Nanobody design against a Sphingomonas ubiquinol-cytochrome C reductase

A tryptophan at the start of a target loop is the landmark of this site, with a short strand, a nearby tyrosine and an acidic stretch of helix around it. The target is ubiquinol-cytochrome C reductase from Sphingomonas, possibly just one domain of it, and the binder is a 125-residue nanobody. Every structure and outcome here comes from computation, not from experiment.

Target sequence: MRWLVKTEPDSYSFTDLVAEGRTEWTGIRNHTAANHLRAMAVGDDVLIYHSGKEKAAVGTATVARAAQPDGDEGWVSTSLAADVPLARPVTLALMKADPALADMAMIRQSRLSVSPITDTEWSVILRLAKG

Starting nanobody: QVQLVESGGGSVQAGGSLRLSCAASGQTLSDYYLGWFRQAPGKEREGVAALDGSRGTTYYADSVKGRFTVSLDNAKNTVYLQMNSLKPEDTALYYCAARKLSAFFNPFGTVKLYWGQGTQVTVSA

Backbone model:
């Protein structure tokens, strides 16, 4: 499966992920987001999206470890490994302008820090990244 | 923006205990991941213990698990490292470090860390 994950780059950017190679994705306390984390499998493709002022997908990662407990009460975390930067950022404006991406989960549920990406949506985003 | 000052280092015989303190100013620690790192002579700096200031979740290196405890006192804006059953191998310069909370967290990663100046811990055989 394929996923989009959001991060505030001033807190933890894609460049930071590349520098560390791998990171834990913790602190998720929304039930829908937690269900997405539970559905992740090792090797799943992940699109890293910089929220805040950038509002753009900037690179890819893979799921390095499936869901495990994150504190009490049944919450979970996963681990992500850096993959590659996109050749160019794919902005939210570009995503909204493309009819193939109009129904993306990220666009429909903009408050979620994690959302699924269909195979078609993934292919379109990668094509947009190539210019 | 956050300033960190360590204290509590010193000399102790093997089997003894020390408590390190890291007082923060400028920001409240409940918005930060907090870590203790150490560097022994001739070795690379390594993560020892870390704490999520918001949730209280703790992380430990295997070499100290069961002996060291990290904790946060929000009222004093201070993080502690309780070190029990100390061994000569624990001899090192100990650093407090903090990073603003993010959904992404490497417990012993070093990107975007604010560092203290360090406090020396020496454990005699």
């Amino acid at each position: 499966m394929r996923w989009l994950v959001k991060t505030e780059p001033d807190s933890y950017s894609f460049t930071d992920l590349v520098a560390e190679g791998r990171t834990e994705w913790t602190g998720i306390r929304n039930h829908t987001a937690a269900n997405h984390l539970r559905a992740m499998a090792v090797g799943d493709d992940v699109l890293i999206y910089h929220s805040g002022k950038e509002k753009a997908a900037v690179g890819t990662a893979t799921v390095a470890r499936a869901a495990q407990p994150d504190g009490d009460e049944g919450w979970v975390s996963t681990s992500l490994a850096a993959d590659v930067p996109l050749a160019r950022p794919v902005t939210l404006a570009l995503m909204k302008a493309d009819p193939a991406l109009a129904d993306m989960a990220m666009i429909r549920q903009s408050r979620l820090s994690v959302s699924p990406i269909t195979d078609t949506e993934w292919s379109v985003i990668l094509r947009l990244a190539k210019g | 923006q956050v300033q960190l000052v360590e204290s509590g280092g010193g000399s102790v015989q093997a089997g003894g205990s020390l408590r390190l303190s890291c007082a923060a100013s400028g920001q409240t620690l409940s918005d930060y991941y907090l870590g203790w790192f150490r560097q022994a002579p001739g070795k690379e700096r390594e993560g020892v213990a870390a704490l999520d200031g918001s949730r209280g979740t703790t992380y430990y290196a295997d070499s100290v698990k069961g002996r060291f405890t990290v904790s946060l006192d929000n009222a004093k804006n201070t993080v502690y490292l309780q070190m029990n059953s100390l061994k000569p191998e624990d001899t090192a310069l100990y650093y407090c470090a903090a990073r603003k909370l993010s959904a992404f967290f490497n417990p012993f990663g070093t990107v975007k860390l604010y560092w203290g100046q360090g406090t020396q811990v020496t454990v005699s055989a």

Numbering runs sequentially along each chain and follows no antibody scheme. The starting nanobody binds mainly through CDR3 in the model. Its Phe104 lies against target Trp25 and Tyr12, the backbone on either side pairs with target Glu24 and Thr26, and its Lys112 forms a salt bridge with target Asp16. Each round makes two substitutions in the nanobody and is compared with the reference, the best design so far.

Round 1 makes Phe104Ile and Phe105Val in CDR3, a pair expected to hurt. In the reference, Phe104 fills a largely hydrophobic pocket lined by target Val5, Thr7, Tyr12, Thr23, Trp25 and Leu80, while Phe105 bonds through its backbone to Thr23 and Glu24. The variant has no reliable binding position. Two adjacent beta-branched residues may reshape the loop, but their effects cannot be separated.

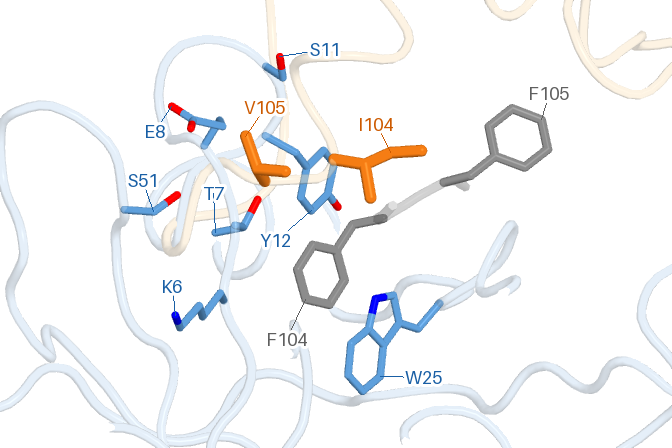
Phe104Ile and Phe105Val overlaid on the reference near target Thr7, Tyr12 and Trp25, with old side chains gray, new ones orange and target residues blue. Each close-up shows one of several predicted models, with close polar atoms joined by dashes; the text goes by what most predictions agree on, which may be fewer bonds.

In round 2, Arg55His in CDR2 and Phe105Ala in CDR3 are expected to help, and both carry forward. Arg55 holds a positive charge close to target Arg29. The mostly neutral histidine keeps the contact with target Gly27 and rests against Arg29 too, plausibly relieving repulsion. Ala105 loses the bond to target Thr23 but keeps the backbone pairing with Glu24, which needs no aromatic ring. Nanobody Tyr59 also gains a hydrogen bond to target Asp70.

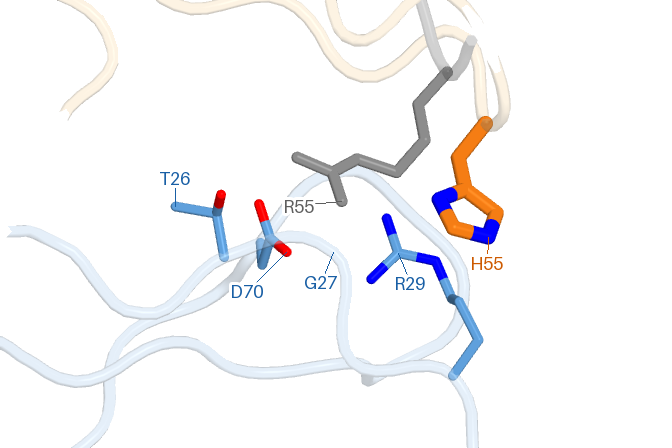
Arg55His beside target Thr26, Gly27, Arg29 and Asp70.

Round 3 combines Phe104Ile with Val111Ile and is expected to hurt badly. Phe104 occupies the pocket, and Val111 lies against target Tyr12, Asp16 and Glu20. Both replacements stay hydrophobic, yet the variant does not settle on the target, so there are no new contacts to explain the loss. The reference stands.

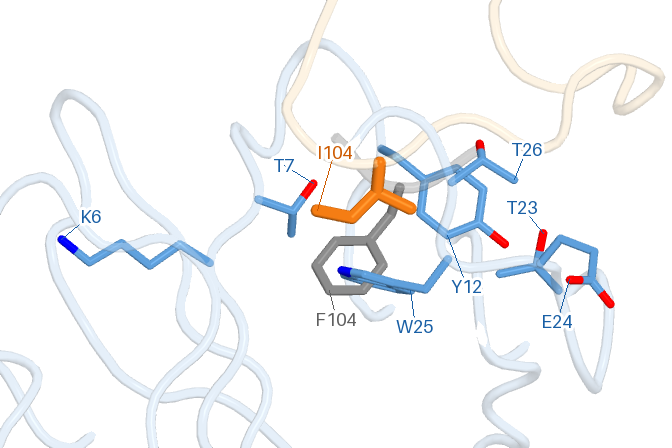
Phe104Ile among target Thr7, Tyr12, Thr23 and Trp25.

Tyr33Phe in CDR1 joins Phe104Ile in round 4, and the pair is expected to hurt greatly. Tyr33 only grazes target Thr26, so removing its hydroxyl looks minor beside removing the ring from the pocket. With no dependable model of the complex, that remains an inference.

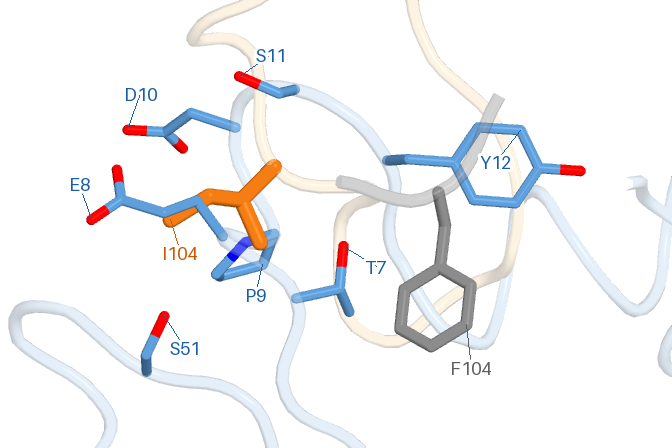
Phe104Ile overlaid on the reference near target Thr7, Ser11 and Tyr12.

Round 5 tries Phe104Ile with Asn106His, which is expected to hurt severely. Nanobody Asn106 bonds to the backbone of target Arg22 and lies against Thr23. A bulkier imidazole may not reproduce the amide's geometry, but the pocket residue changes too, and the variant's placement is too uncertain to tell.

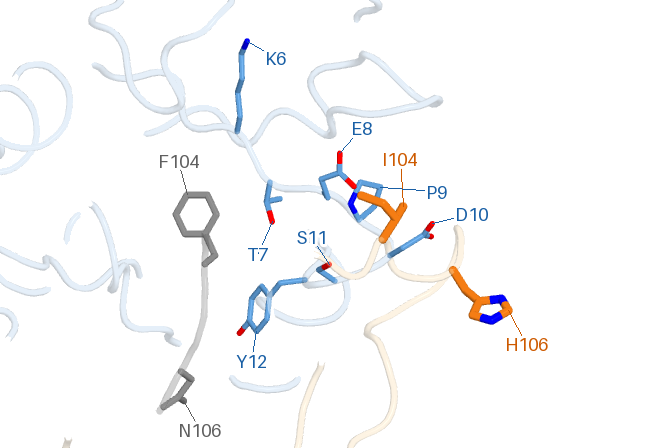
Phe104Ile and Asn106His overlaid on the reference near target Thr7, Pro9 and Tyr12.

For round 6, Asp52Asn in CDR2 and Val111Ile in CDR3 are expected to help, and they enter the reference. Asn52 removes a negative charge and, like the aspartate, only brushes target Gly27. Ile111 stays against target Asp16 and Glu20, but the Tyr12 contact and the backbone bond to Glu20 go, as does nanobody Thr110's bond to Glu20. These contacts do not explain the gain.

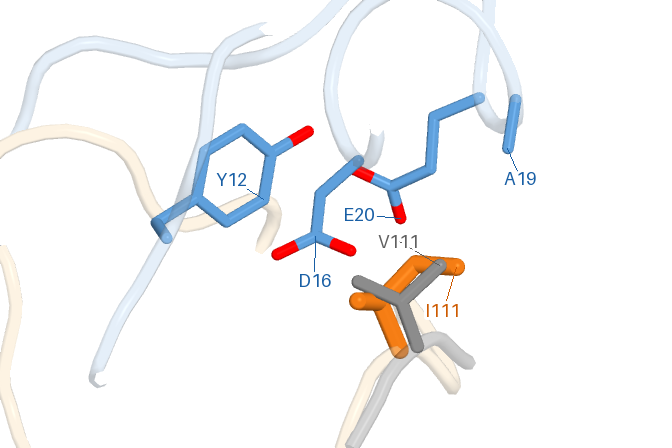
Val111Ile beside target Tyr12, Asp16, Ala19 and Glu20.

Round 7 introduces Tyr59Asp and Ala103Gly, which are expected to hurt heavily. Tyr59 hydrogen-bonds to target Asp70, and an aspartate would be shorter and carry the same charge as that partner. Glycine removes the methyl group that Ala103 sets against target Trp25 and loosens the loop. Either could explain why no convincing complex forms.

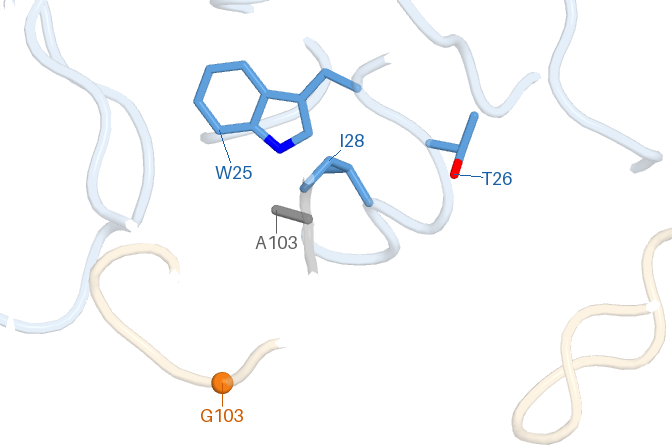
Ala103Gly overlaid on the reference near target Trp25, Thr26 and Ile28.

Asn52Asp and Ala105Val, in round 8, are expected to hurt substantially. The first restores the charge near target Gly27, and the second branches the residue whose backbone pairs with target Glu24. No reliable pose emerges. Earlier references bind with Asp52 in the model, which puts more suspicion on valine, also present in round 1, though neither round isolates it.

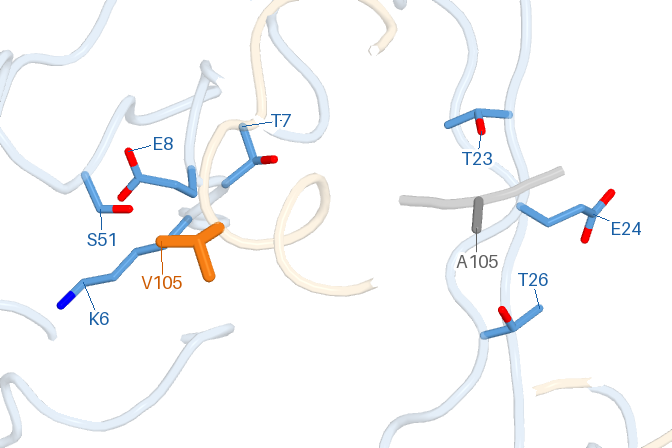
Ala105Val overlaid on the reference near target Thr23, Glu24 and Thr26.

Round 9 pairs Thr57Val with Gly109Arg and is expected to hurt a great deal. Valine has threonine's shape but lacks the hydroxyl with which Thr57 can bond to target Arg29. Gly109 sits just within reach of target Glu20. An arginine might seem to complement that acid, but the loop may need glycine's flexibility, and the variant finds no secure position.

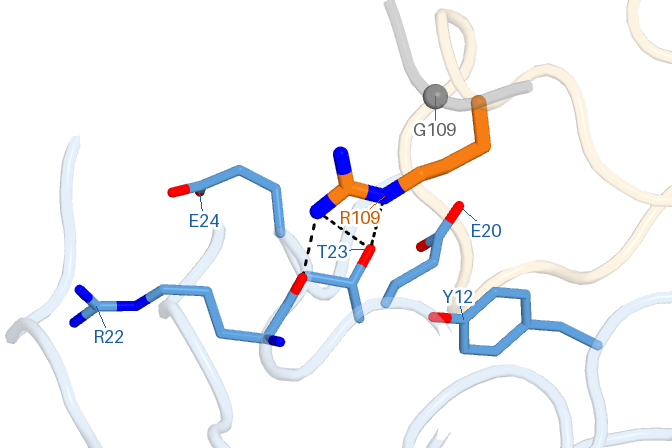
Gly109Arg near target Glu20, Arg22, Thr23 and Glu24.

In round 10, Tyr59Gly with Ala105Asp is expected to hurt sharply. Glycine gives up the side chain that reaches target Asp70, while aspartate brings a negative charge next to target Glu24. The binding position is unresolved, so the lost bond and the repulsion are both only candidate causes.

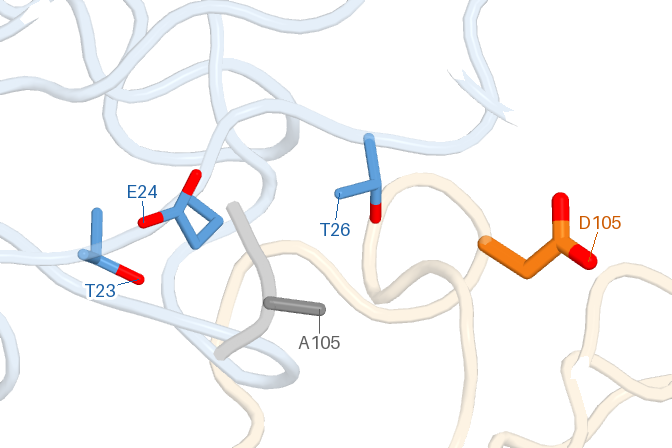
Ala105Asp overlaid on the reference near target Thr23, Glu24 and Thr26.

Round 11 makes Ala103Glu and Ala105Tyr, and these too are expected to hurt badly, leaving no trustworthy pose. Glutamate puts a long, charged side chain where a methyl group meets target Trp25. Tyrosine enlarges the residue paired with target Glu24, but the starting design accommodates phenylalanine there, so crowding at 103 seems the likelier cause.

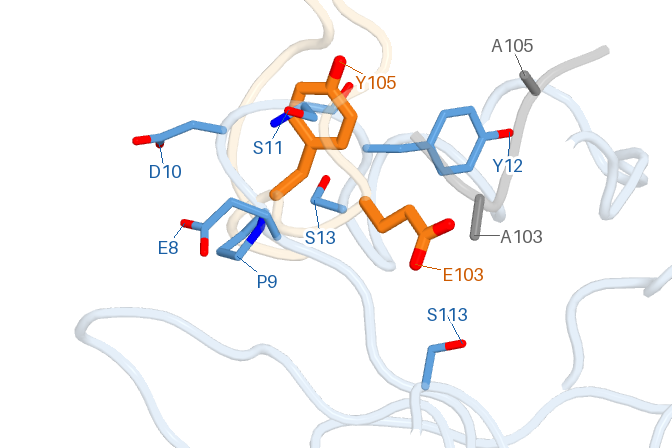
Ala103Glu and Ala105Tyr overlaid on the reference near target Asp10, Ser11 and Tyr12.

Round 12 returns to Tyr33Phe and Phe104Ile. This time the pair is expected to help and becomes part of the reference. Ile104 keeps target Thr7, Tyr12, Thr23 and Trp25 but no longer reaches Val5, Ile48 or Leu80, which the ring touches in the round 6 design. Phe33 loses the hydrogen bond that Tyr33 makes to target Thr26 in that design. Nanobody Pro107 gains contact with Thr26, and Ser102 loses a bond to target Thr7.

The contacts do not readily account for the improvement. The variant differs from that of round 4 only by Asn52 and Ile111, so the effect of this pair evidently depends on its background.

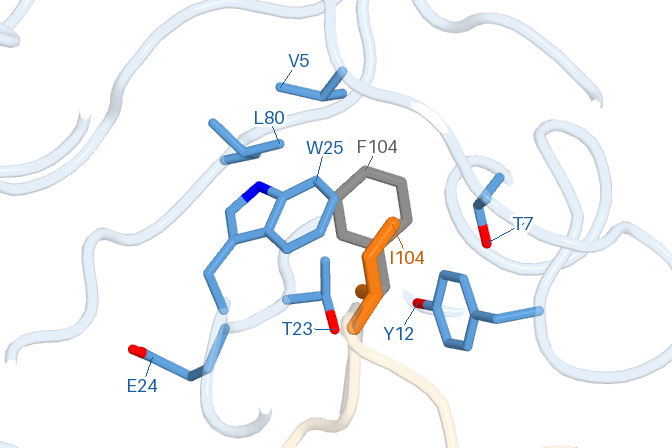
Phe104Ile among target Val5, Thr7, Tyr12, Thr23, Trp25 and Leu80.

Pro107Arg and Ile111Arg make up round 13 and are expected to hurt greatly. Pro107 rests on target Glu24 and Thr26, and Ile111 on Tyr12, Asp16 and Glu20. Despite the nearby acids, the variant has no stable placement. Compact nonpolar packing, and proline's restraint on the loop, may matter more here than opposite charge.

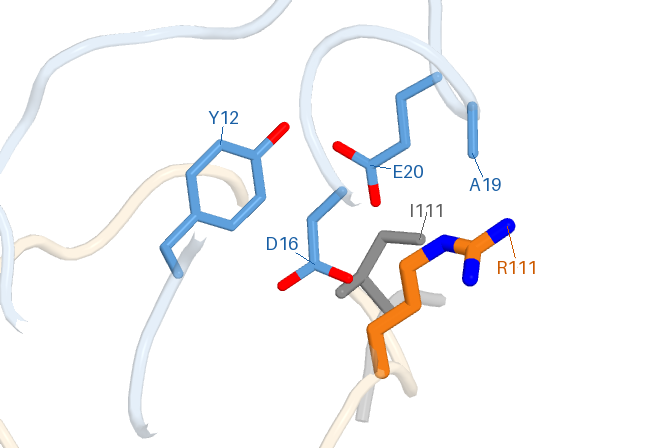
Ile111Arg beside target Tyr12, Asp16, Ala19 and Glu20.

Round 14 tests Phe33Pro and Leu101Ile, a combination expected to hurt severely. The old residues make only glancing contact with target Thr26 and Ser11 respectively, so lost contacts hardly explain the absence of a credible complex. Proline in CDR1 or branching in CDR3 may disturb the nanobody's own loops.

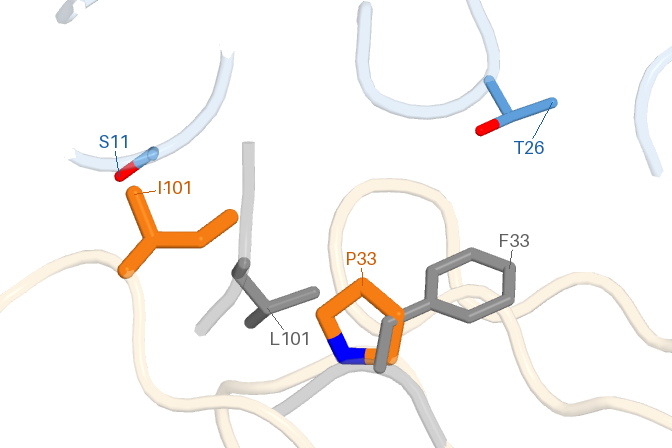
Phe33Pro and Leu101Ile overlaid on the reference near target Ser11 and Thr26.

In round 15, Ser54Gly in CDR2 and Leu113Ala in CDR3 are expected to help greatly, and both are kept. Neither position touches the target consistently, before or after. Elsewhere, nanobody Phe33 settles against target Thr26, Asn52 bonds to the Thr26 backbone, and Asn106 exchanges a backbone bond to target Thr23 for a bond to Glu20. The smaller residues may let the loops seat better, though neither can be credited alone.

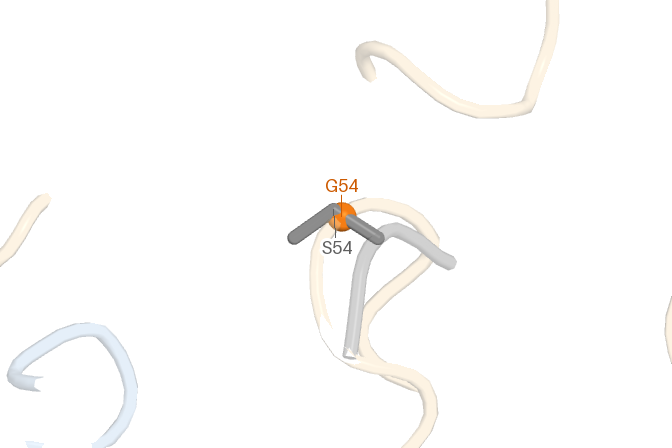
Ser54Gly, with no target residue close enough to be drawn.

The round 15 design is the best overall, with a confidently modelled interface and a large predicted gain over the start. It carries Tyr33Phe, Asp52Asn, Ser54Gly, Arg55His, Phe104Ile, Phe105Ala, Val111Ile and Leu113Ala.

Final nanobody: QVQLVESGGGSVQAGGSLRLSCAASGQTLSDYFLGWFRQAPGKEREGVAALNGGHGTTYYADSVKGRFTVSLDNAKNTVYLQMNSLKPEDTALYYCAARKLSAIANPFGTIKAYWGQGTQVTVSA

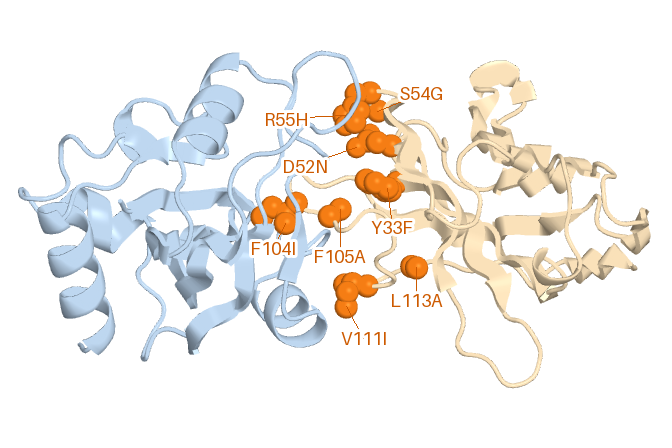
The whole final complex, with the target pale blue, the nanobody pale orange and side chains that differ from the start as orange spheres.

The predictions favor a CDR3 that pairs its backbone with target Glu24 to Gly27, with alanines at nanobody positions 103 and 105 flanking a hydrophobic residue at 104 that meets target Tyr12, Thr23 and Trp25. Phenylalanine serves there in several backgrounds, whereas isoleucine is favored only alongside Phe33, Asn52 and Ile111. Nanobody Asn106 supplies hydrogen bonds to target Glu20 and Arg22, Pro107 and Ile111 supply compact packing, and Lys112 supplies the positive charge for target Asp16.

In CDR2, the models favor neutral polar side chains: Asn52 toward the target's Thr26 backbone, His55 and Thr57 toward Arg29, and Tyr59 toward Asp70. Small residues at 54 and 113 are favored together. Since every substitution comes paired, the cautions are tentative: avoid positive charge facing target Arg29, loss of Tyr59, glycine or glutamate at 103, valine or aspartate at 105, proline at 33, and arginines added to CDR3 merely because the target is acidic nearby.